# Side-chain replacements in a nanobody against an Hpt domain-containing protein

The target is an Hpt domain-containing protein from a Flavobacteriales bacterium.

Target sequence: MNTPSIDLSYLERLYKGDRARVHAWVNIYLEELPILLERMDTCIQQDDAAGLVQVLHDLRPQAHYLGAREMHDILERMGSEARSRGASACTSRALELRAVCQAVERSLRTSFRPA

Starting nanobody, numbered sequentially rather than by an antibody scheme: QVQLVESGGGSVQAGGSLRLSCAASGYSLTILAAGWFRQAPGKEREGVAALNSSGTPKYYADSVKGRFTVSLDNAKNTVYLQMNSLKPEDTALYYCAALIRQRDPSGTTYRYVYWGQGTQVTVSA

Predicted starting complex, target first:
Amino acid sequence: MNTPSIDLSYLERLYKGDRARVHAWVNIYLEELPILLERMDTCIQQDDAAGLVQVLHDLRPQAHYLGAREMHDILERMGSEARSRGASACTSRALELRAVCQAVERSLRTSFRPA
Amino acid sequence: QVQLVESGGGSVQAGGSLRLSCAASGYSLTILAAGWFRQAPGKEREGVAALNSSGTPKYYADSVKGRFTVSLDNAKNTVYLQMNSLKPEDTALYYCAALIRQRDPSGTTYRYVYWGQGTQVTVSA
């Protein structure tokens, strides 16, 4: 299984190829992600399915903008599991989501590494 | 650098038992959550069992409930999976994953998920 891929073409079209603006968006994403993941952990620990579903909905547009297919797929599965089985049942899937977000972060940092 | 090392895999006849271990090593680490995953040939990876930092089990796959037990020894930074009443359909490569909090020498904390390399479990009829 390959490292999760990203596709920045959506953001590049949005900003008409202005890499500095794409990079600024990515930096905001990287700043916000830990906060959302901490909320996810809290919802899982408290078995708060509604709160967890809200965190997943907040993350979903980010997966779309980044073209992160594996991240999107995990978010969909985790949302279904939260609604049908409760938030605490998502502990295993949350480990997978964090791992995919880490791989996405590595890919993003490589894309903006100085030459 | 954090390393997760699995051990305890092997071959066993149906009805048998195995105990998998996943030892975490690294500077000033705390396990915040951990889990076991498995992947059989031609199948997607699935979560098997998971627990939080207190060692409380939070998840078991339906196919393993009542047969498998996940546990944590914080003193040894080791996560275990006790597998009883094994069936041929439990045959898979088993991986551990853990959310690790570390504090570097400068005092900065960070959280990162690490995976082990996997250990094979084979259950013959």

All structures and outcomes described here are computed predictions, and none has been tested experimentally.

## L51A/Y112F/V113A

In the starting binder, L51 grazes target T91, Y112 rests on target Q102 and hydrogen-bonds to R106, and V113 lies against target R98 and A99 with a backbone hydrogen bond to Q102. The prediction for replacing all three is strongly unfavorable, so the starting design remains the current lead. No reliable pose emerges. Losing the tyrosine hydroxyl or the valine's packing could be responsible, but the effects cannot be separated.

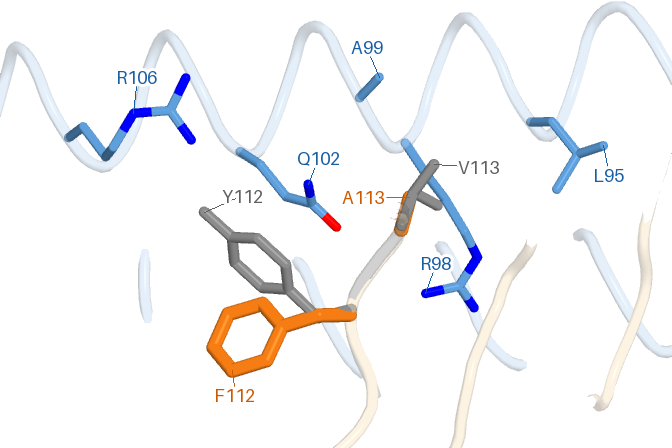
V113A and Y112F overlaid on the earlier pose near target R98, A99, Q102 and R106, with old side chains gray, new ones orange and target residues blue. These views use one predicted model apiece and draw its polar contacts as dashes; the description keeps to bonds found in a majority of the models.

## G35Y/L99R/R111H

Binder G35 brushes target L95, L99 leans on target R98, and R111 forms a salt bridge with target E38. Under these replacements, predicted affinity falls sharply, and the binder cannot be placed with confidence. Possible causes include crowding at position 35, repulsion between the new arginine and target R98, and loss of the salt bridge.

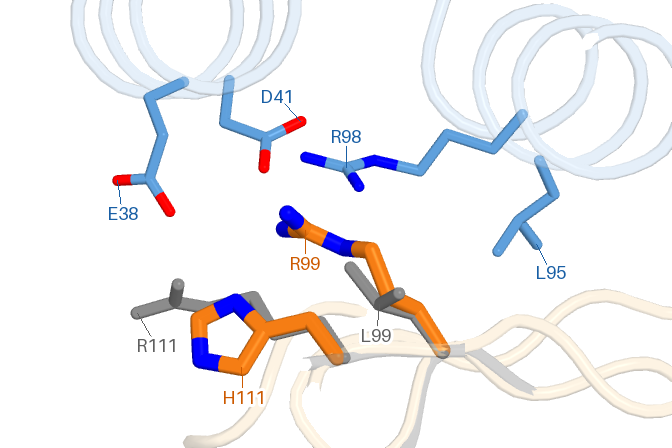
R111H and L99R overlaid on the earlier pose near target E38, D41 and R98.

## V113K

Binder V113, in CDR3, sits against target R98 and A99. The V113K form is predicted to grip the target far less tightly. It has no dependable pose, and since this is a single replacement, the loss belongs to position 113. A long, positive side chain probably fits poorly where a compact, nonpolar one lies beside a target arginine.

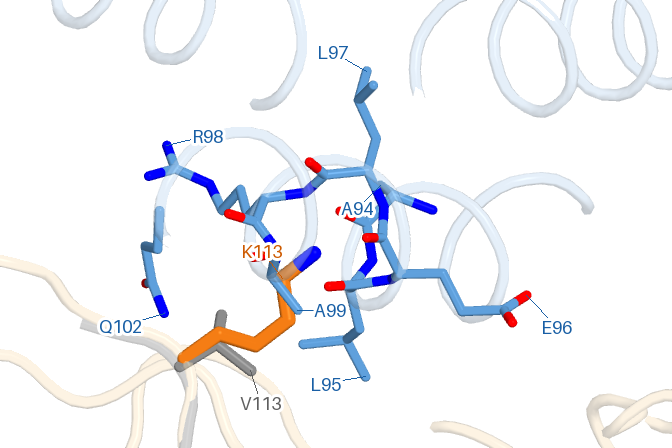
V113K overlaid on the earlier pose near target R98, A99 and Q102.

## Y59D

Binder Y59, in CDR2, lies on target A89 and S92. For Y59D, computed binding is improved relative to the current lead, and this candidate takes its place. The aspartate keeps the A89 contact and hydrogen-bonds to the backbone of target T91 and S92 and to the S92 side chain, while binder K58 loses its contact with T91. These target residues lie near the start of a helix, where exposed backbone NH groups commonly welcome a carboxylate, which likely explains the gain.

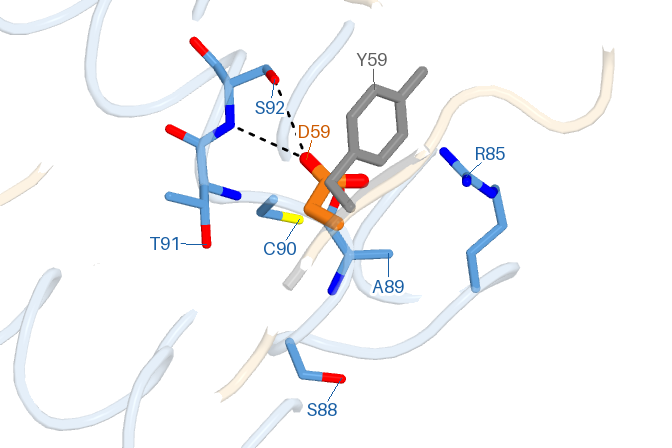
Y59D beside target A89, T91 and S92.

## T30S/P57A/R111Q

Binder T30 makes no lasting contact, and P57 rests on target S88. In the current lead, binder R111 lies near the like charge of target R98. With that lead as the baseline, the three replacements raise predicted affinity and are carried forward.

Binder S30 still has no steady partner, A57 stays on target S88, and Q111 lightly touches target R98 and Q102. Binder T56 gains a hydrogen bond to the backbone of target Q45 and binder D59 settles against target T91, although binder R45 loses a salt bridge with target E96. Relief of charge repulsion and a less constrained CDR2 are both plausible contributors.

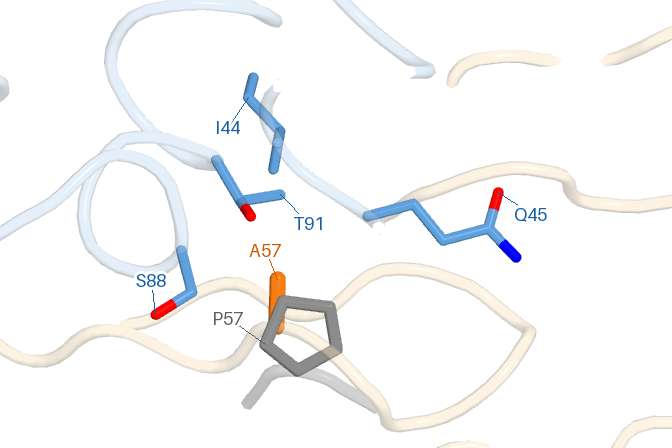
P57A beside target Q45, S88 and T91.

## D59E

Binder D59 contacts target A89 and T91 and hydrogen-bonds to T91 and S92. The modelled effect of D59E on binding is unfavorable. Glutamate makes the same contacts, and the salt bridge from binder R45 returns, but binder T56 loses its bond to target Q45 and binder A57 its packing on target S88. The extra methylene may preserve the local bonds only by displacing the neighboring loop.

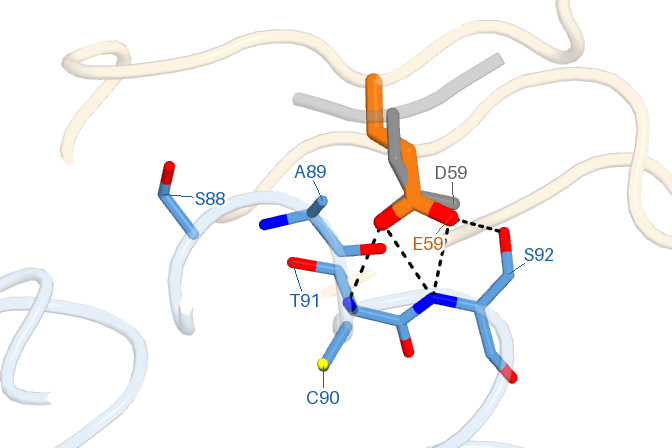
D59E beside target S88, A89, T91 and S92.

## L51Q/L99P/Y112K

Binder L51 just reaches target T91, while L99 and Y112 rest on target R98 and Q102, respectively. Under these replacements, expected affinity drops steeply, and no trustworthy pose is found. Proline may distort the base of CDR3, and lysine adds positive charge near target R106, but neither is tested alone.

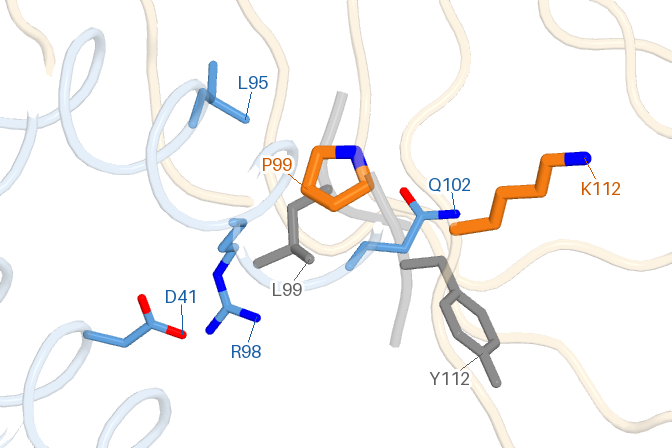
L99P and Y112K with target D41, R98 and Q102.

## D59Y/P105S/Q111W

Binder D59 hydrogen-bonds to target T91 and S92, P105 has no steady partner, and Q111 skims target R98 and Q102. This form of the binder is predicted to hold the target less tightly. The restored tyrosine lies on target A89 and S92 without the hydrogen bonds, binder S105 makes no lasting contact, and W111 only grazes target R98. Undoing the earlier gain at position 59 is the simplest explanation.

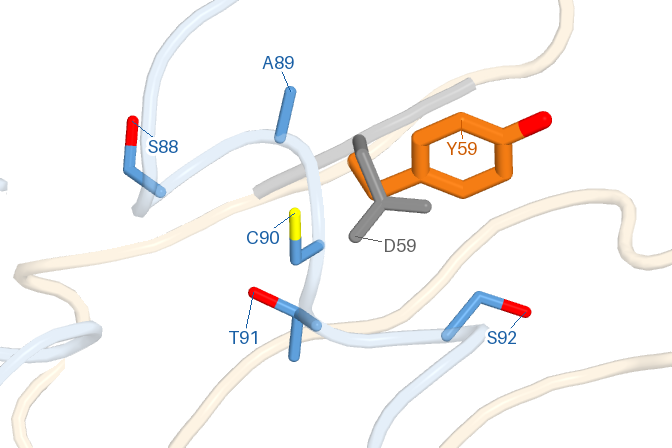
D59Y beside target A89, T91 and S92.

## G35A/L99Y/Y112R

Binder G35 lightly touches target L95, L99 lies against target R98, and Y112 against target Q102. Computed binding for this candidate is weakened relative to the current lead.

Binder A35 now meets target S92, Y99 hydrogen-bonds to target R98, and the binder R45 salt bridge returns. However, binder R112, still on target Q102, approaches the like charge of target R106. Binder F37 also loses its packing on target L95, and the binder's T56 bond and A57 contact disappear. Repulsion and a shifted fit may outweigh the added contacts.

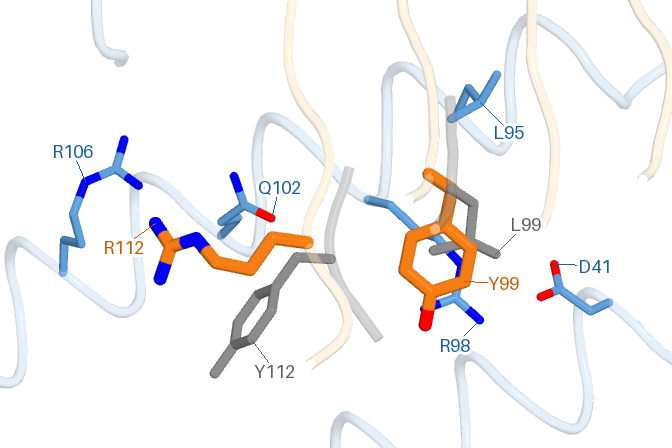
L99Y and Y112R beside target R98, Q102 and R106.

## A34L/G35L/S54Y

Binder A34 and G35, in CDR1, make marginal contact with target L95, as S54 does with target Q45. Against the current lead, enlarging all three greatly lowers predicted affinity. The complex has no well-defined pose, so contacts cannot explain the loss, though there may be too little room for the added bulk.

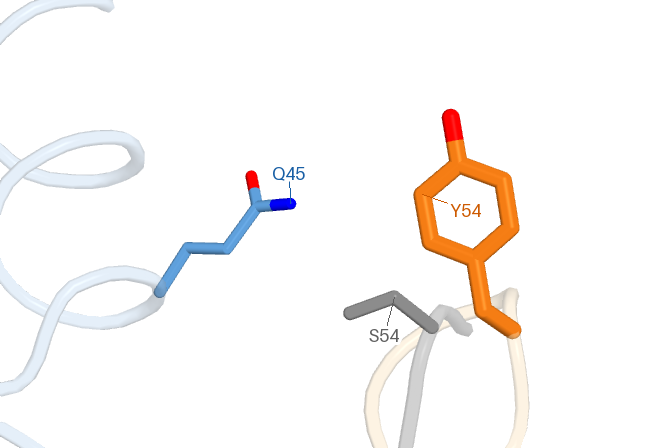
S54Y overlaid on the earlier pose near target Q45.

## A57V

Binder A57 rests on S88 in a target loop. The prediction for A57V against the target is unfavorable. Valine touches both target S88 and Q45, but the hydrogen bond from binder T56 to the Q45 backbone is lost. The branched side chain appears to gain packing at the expense of a more useful polar contact.

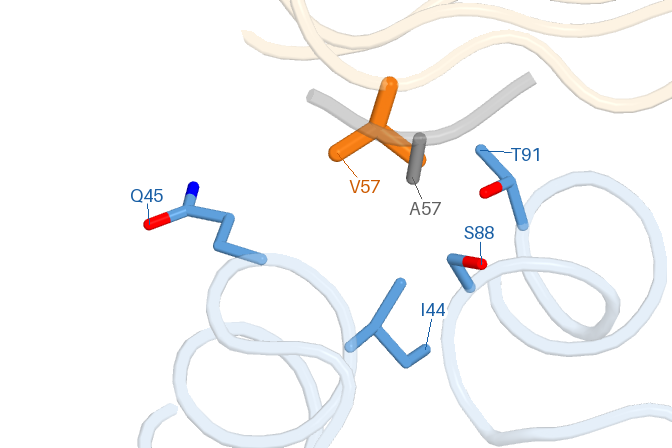
A57V beside target Q45 and S88.

## L51I/S54D/K58E

Binder L51, S54 and K58, all in CDR2, only brush target T91, Q45 and S88, respectively. Under these replacements, predicted affinity holds roughly steady, and the current lead is retained. Binder D54 gains a hydrogen bond to target Q45, while I51 and E58 remain peripheral. A bond at the rim may be worth little because water competes for it, or the three effects may cancel.

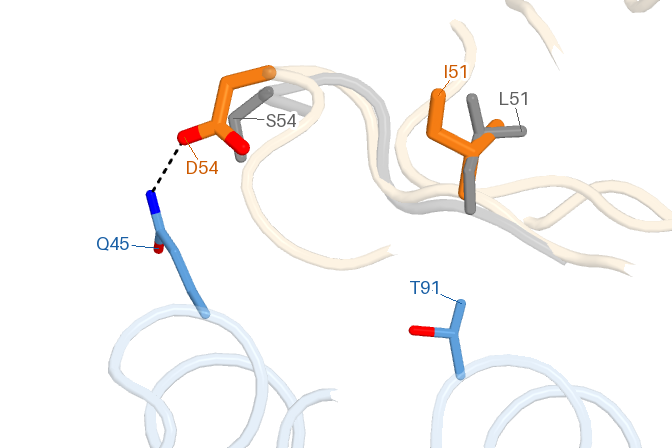
S54D and L51I beside target Q45 and T91.

## S54D/D59T/L99I

Binder S54 grazes target Q45, D59 bonds to target T91 and S92, and L99 leans on target R98. The resulting binder is expected to grip the target much less tightly, and it cannot be reliably positioned. Because S54D is tolerated in the preceding candidate, suspicion falls on the other two: threonine lacks the carboxylate, and isoleucine branches closer to the backbone than leucine.

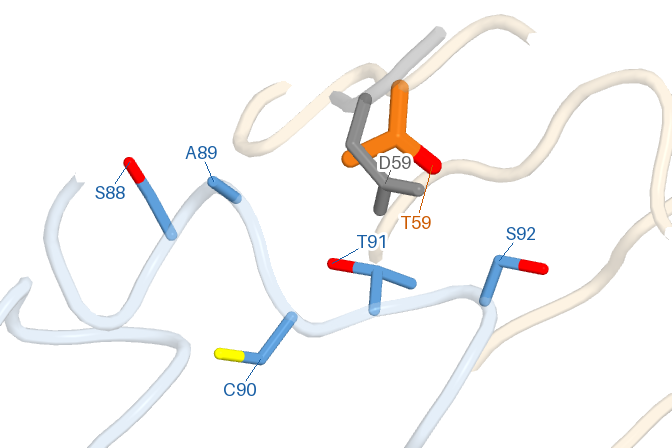
D59T with target A89, T91 and S92.

## T56H/D59Q/V113F

Binder T56 bonds to the backbone of target Q45, D59 to target T91 and S92, and V113 fits against target R98 and A99. Modelled binding is greatly weakened relative to the current lead, with no credible pose. Three established contact points change together, so the loss cannot be assigned to any one.

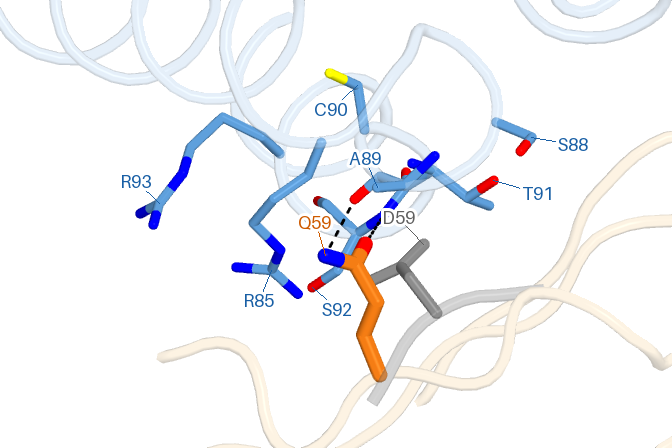
D59Q with target A89, T91 and S92.

## Q111Y

Binder Q111 makes only glancing contact with target R98 and Q102. Q111Y keeps predicted affinity near baseline and is not adopted. Tyrosine touches the same residues just as lightly, and binder Y112 regains a hydrogen bond to target R106 without evident benefit. The ring seems to find little to pack against.

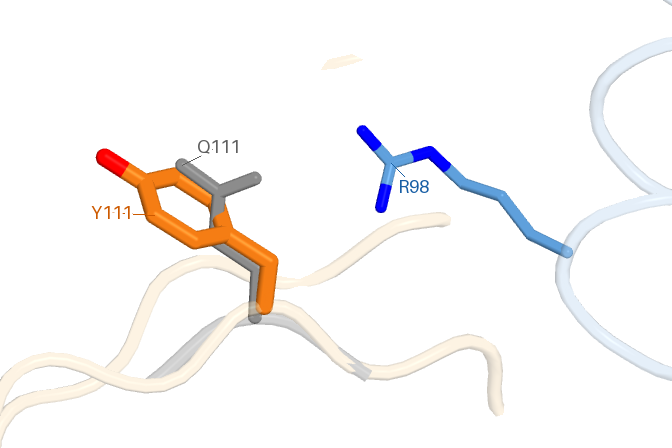
Q111Y beside target R98.

## D59L

Binder D59 lies on target A89 and T91 and hydrogen-bonds to the start of the helix. The computed effect of D59L is strongly unfavorable. Leucine retains only the A89 contact, and binder T56 loses its bond to target Q45. Leucine resembles aspartate in shape but its side chain cannot accept hydrogen bonds, which suggests that this site depends on polar chemistry.

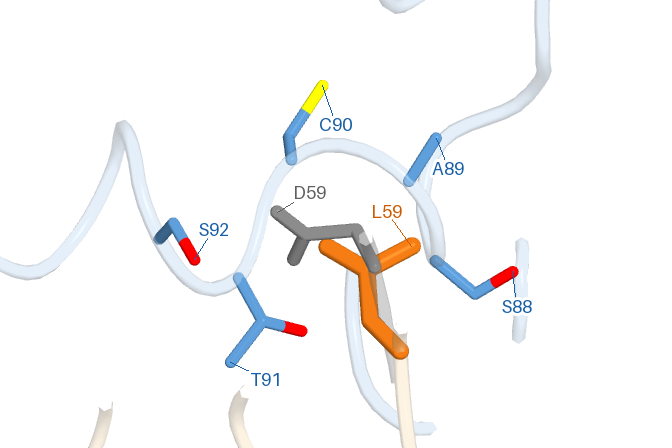
D59L beside target A89, T91 and S92.

## A34S/G35A/D59L

Binder A34 and G35 skim target L95, and D59 bonds to target T91 and S92. Under this combination, predicted affinity goes down by a wide margin. Binder S34 stays marginal, A35 meets target S92, and L59 contacts target S88, A89 and T91 without hydrogen bonds.

The binder regains its R45 salt bridge but loses the T56 bond, the A57 contact and, as in the other G35A candidate, the packing of F37 on target L95. D59L alone produces a large loss, and the extra contacts here apparently do not compensate.

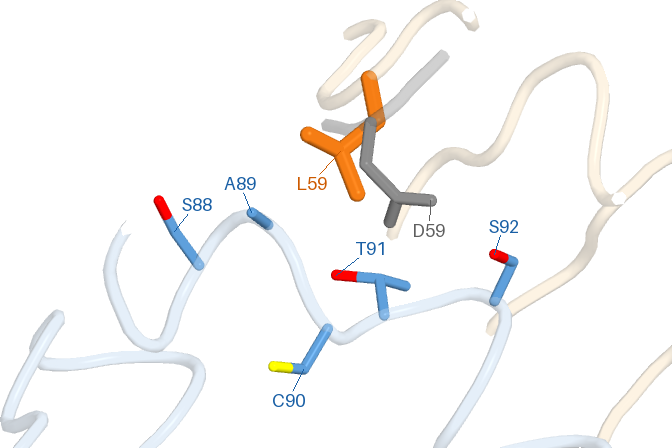
D59L beside target S88, A89, T91 and S92.

## A57S/L99Q/Y112E

Binder A57 rests on target S88, L99 on target R98, and Y112 on target Q102. This form is predicted to grip the target more tightly and becomes the current lead.

All three contacts persist. Binder S57 adds hydrogen bonds to the backbone of target S88 and to T91, and binder Q99 adds one to target D41, while binder D59 gives up its packing on T91 but keeps its bonds. Binder E112 may suit the positive charge of nearby target R106, although no salt bridge appears. Adding polar partners while keeping most packing probably underlies the gain, but no single replacement can be credited.

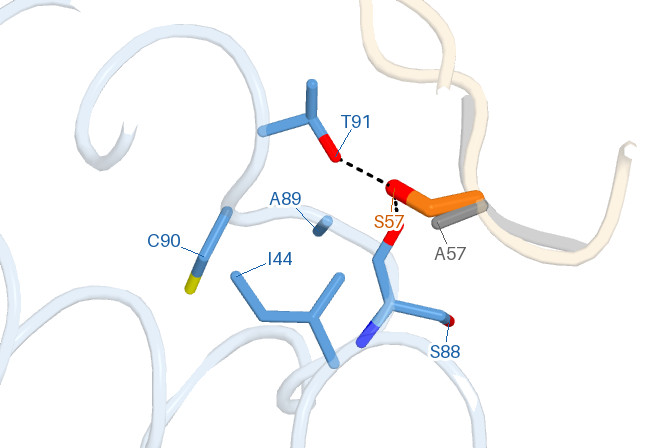
A57S beside target S88 and T91.

## The final design and what the target favors

The best design carries T30S/P57S/Y59D/L99Q/R111Q/Y112E. It is predicted to bind far better than the starting nanobody, and its interface is modelled with confidence.

Final sequence: QVQLVESGGGSVQAGGSLRLSCAASGYSLSILAAGWFRQAPGKEREGVAALNSSGTSKDYADSVKGRFTVSLDNAKNTVYLQMNSLKPEDTALYYCAAQIRQRDPSGTTYQEVYWGQGTQVTVSA

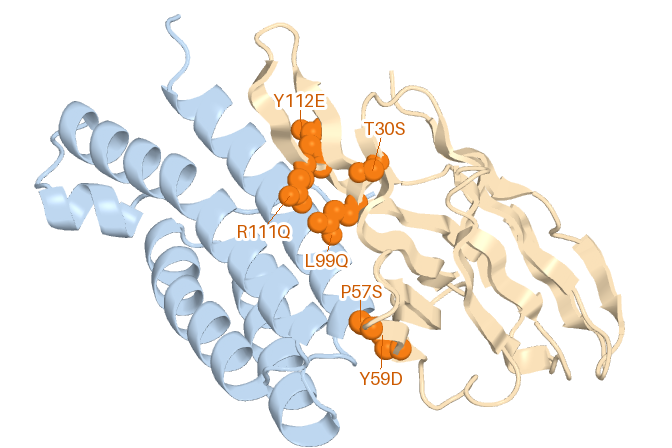
The final complex, with the target pale blue, the binder pale orange and side chains that differ from the start as orange spheres.

The predictions most clearly favor aspartate at binder position 59, where a short carboxylate meets the start of the target helix at T91 and S92. Glutamate and tyrosine fare worse, and leucine far worse. Nearby, they favor a small residue at binder position 57, with serine able to bond to target S88 and T91, and a loop fit that keeps binder T56 bonded to target Q45.

In CDR3, the predictions favor keeping the compact V113 against target R98 and A99, with polar residues around it. In the final model, binder Q99 bonds to target D41, Q111 bonds to target E38 and R98, and E112 rests on target Q102, although support for these three comes only from combined replacements. Unchanged binder residues complete the interface: F37 on target S92, L95 and E96, A50 on target T91 and S92, W115 on target A99, and D62 in a salt bridge with target R85.

The predictions disfavor lysine at binder position 113 and valine at 57. Less directly, they argue against positive charge at binder positions 99, 111 and 112, near target R98 and R106, and against enlarging binder G35. Additional contacts tend not to help when they come at the cost of the CDR2 hydrogen bonds.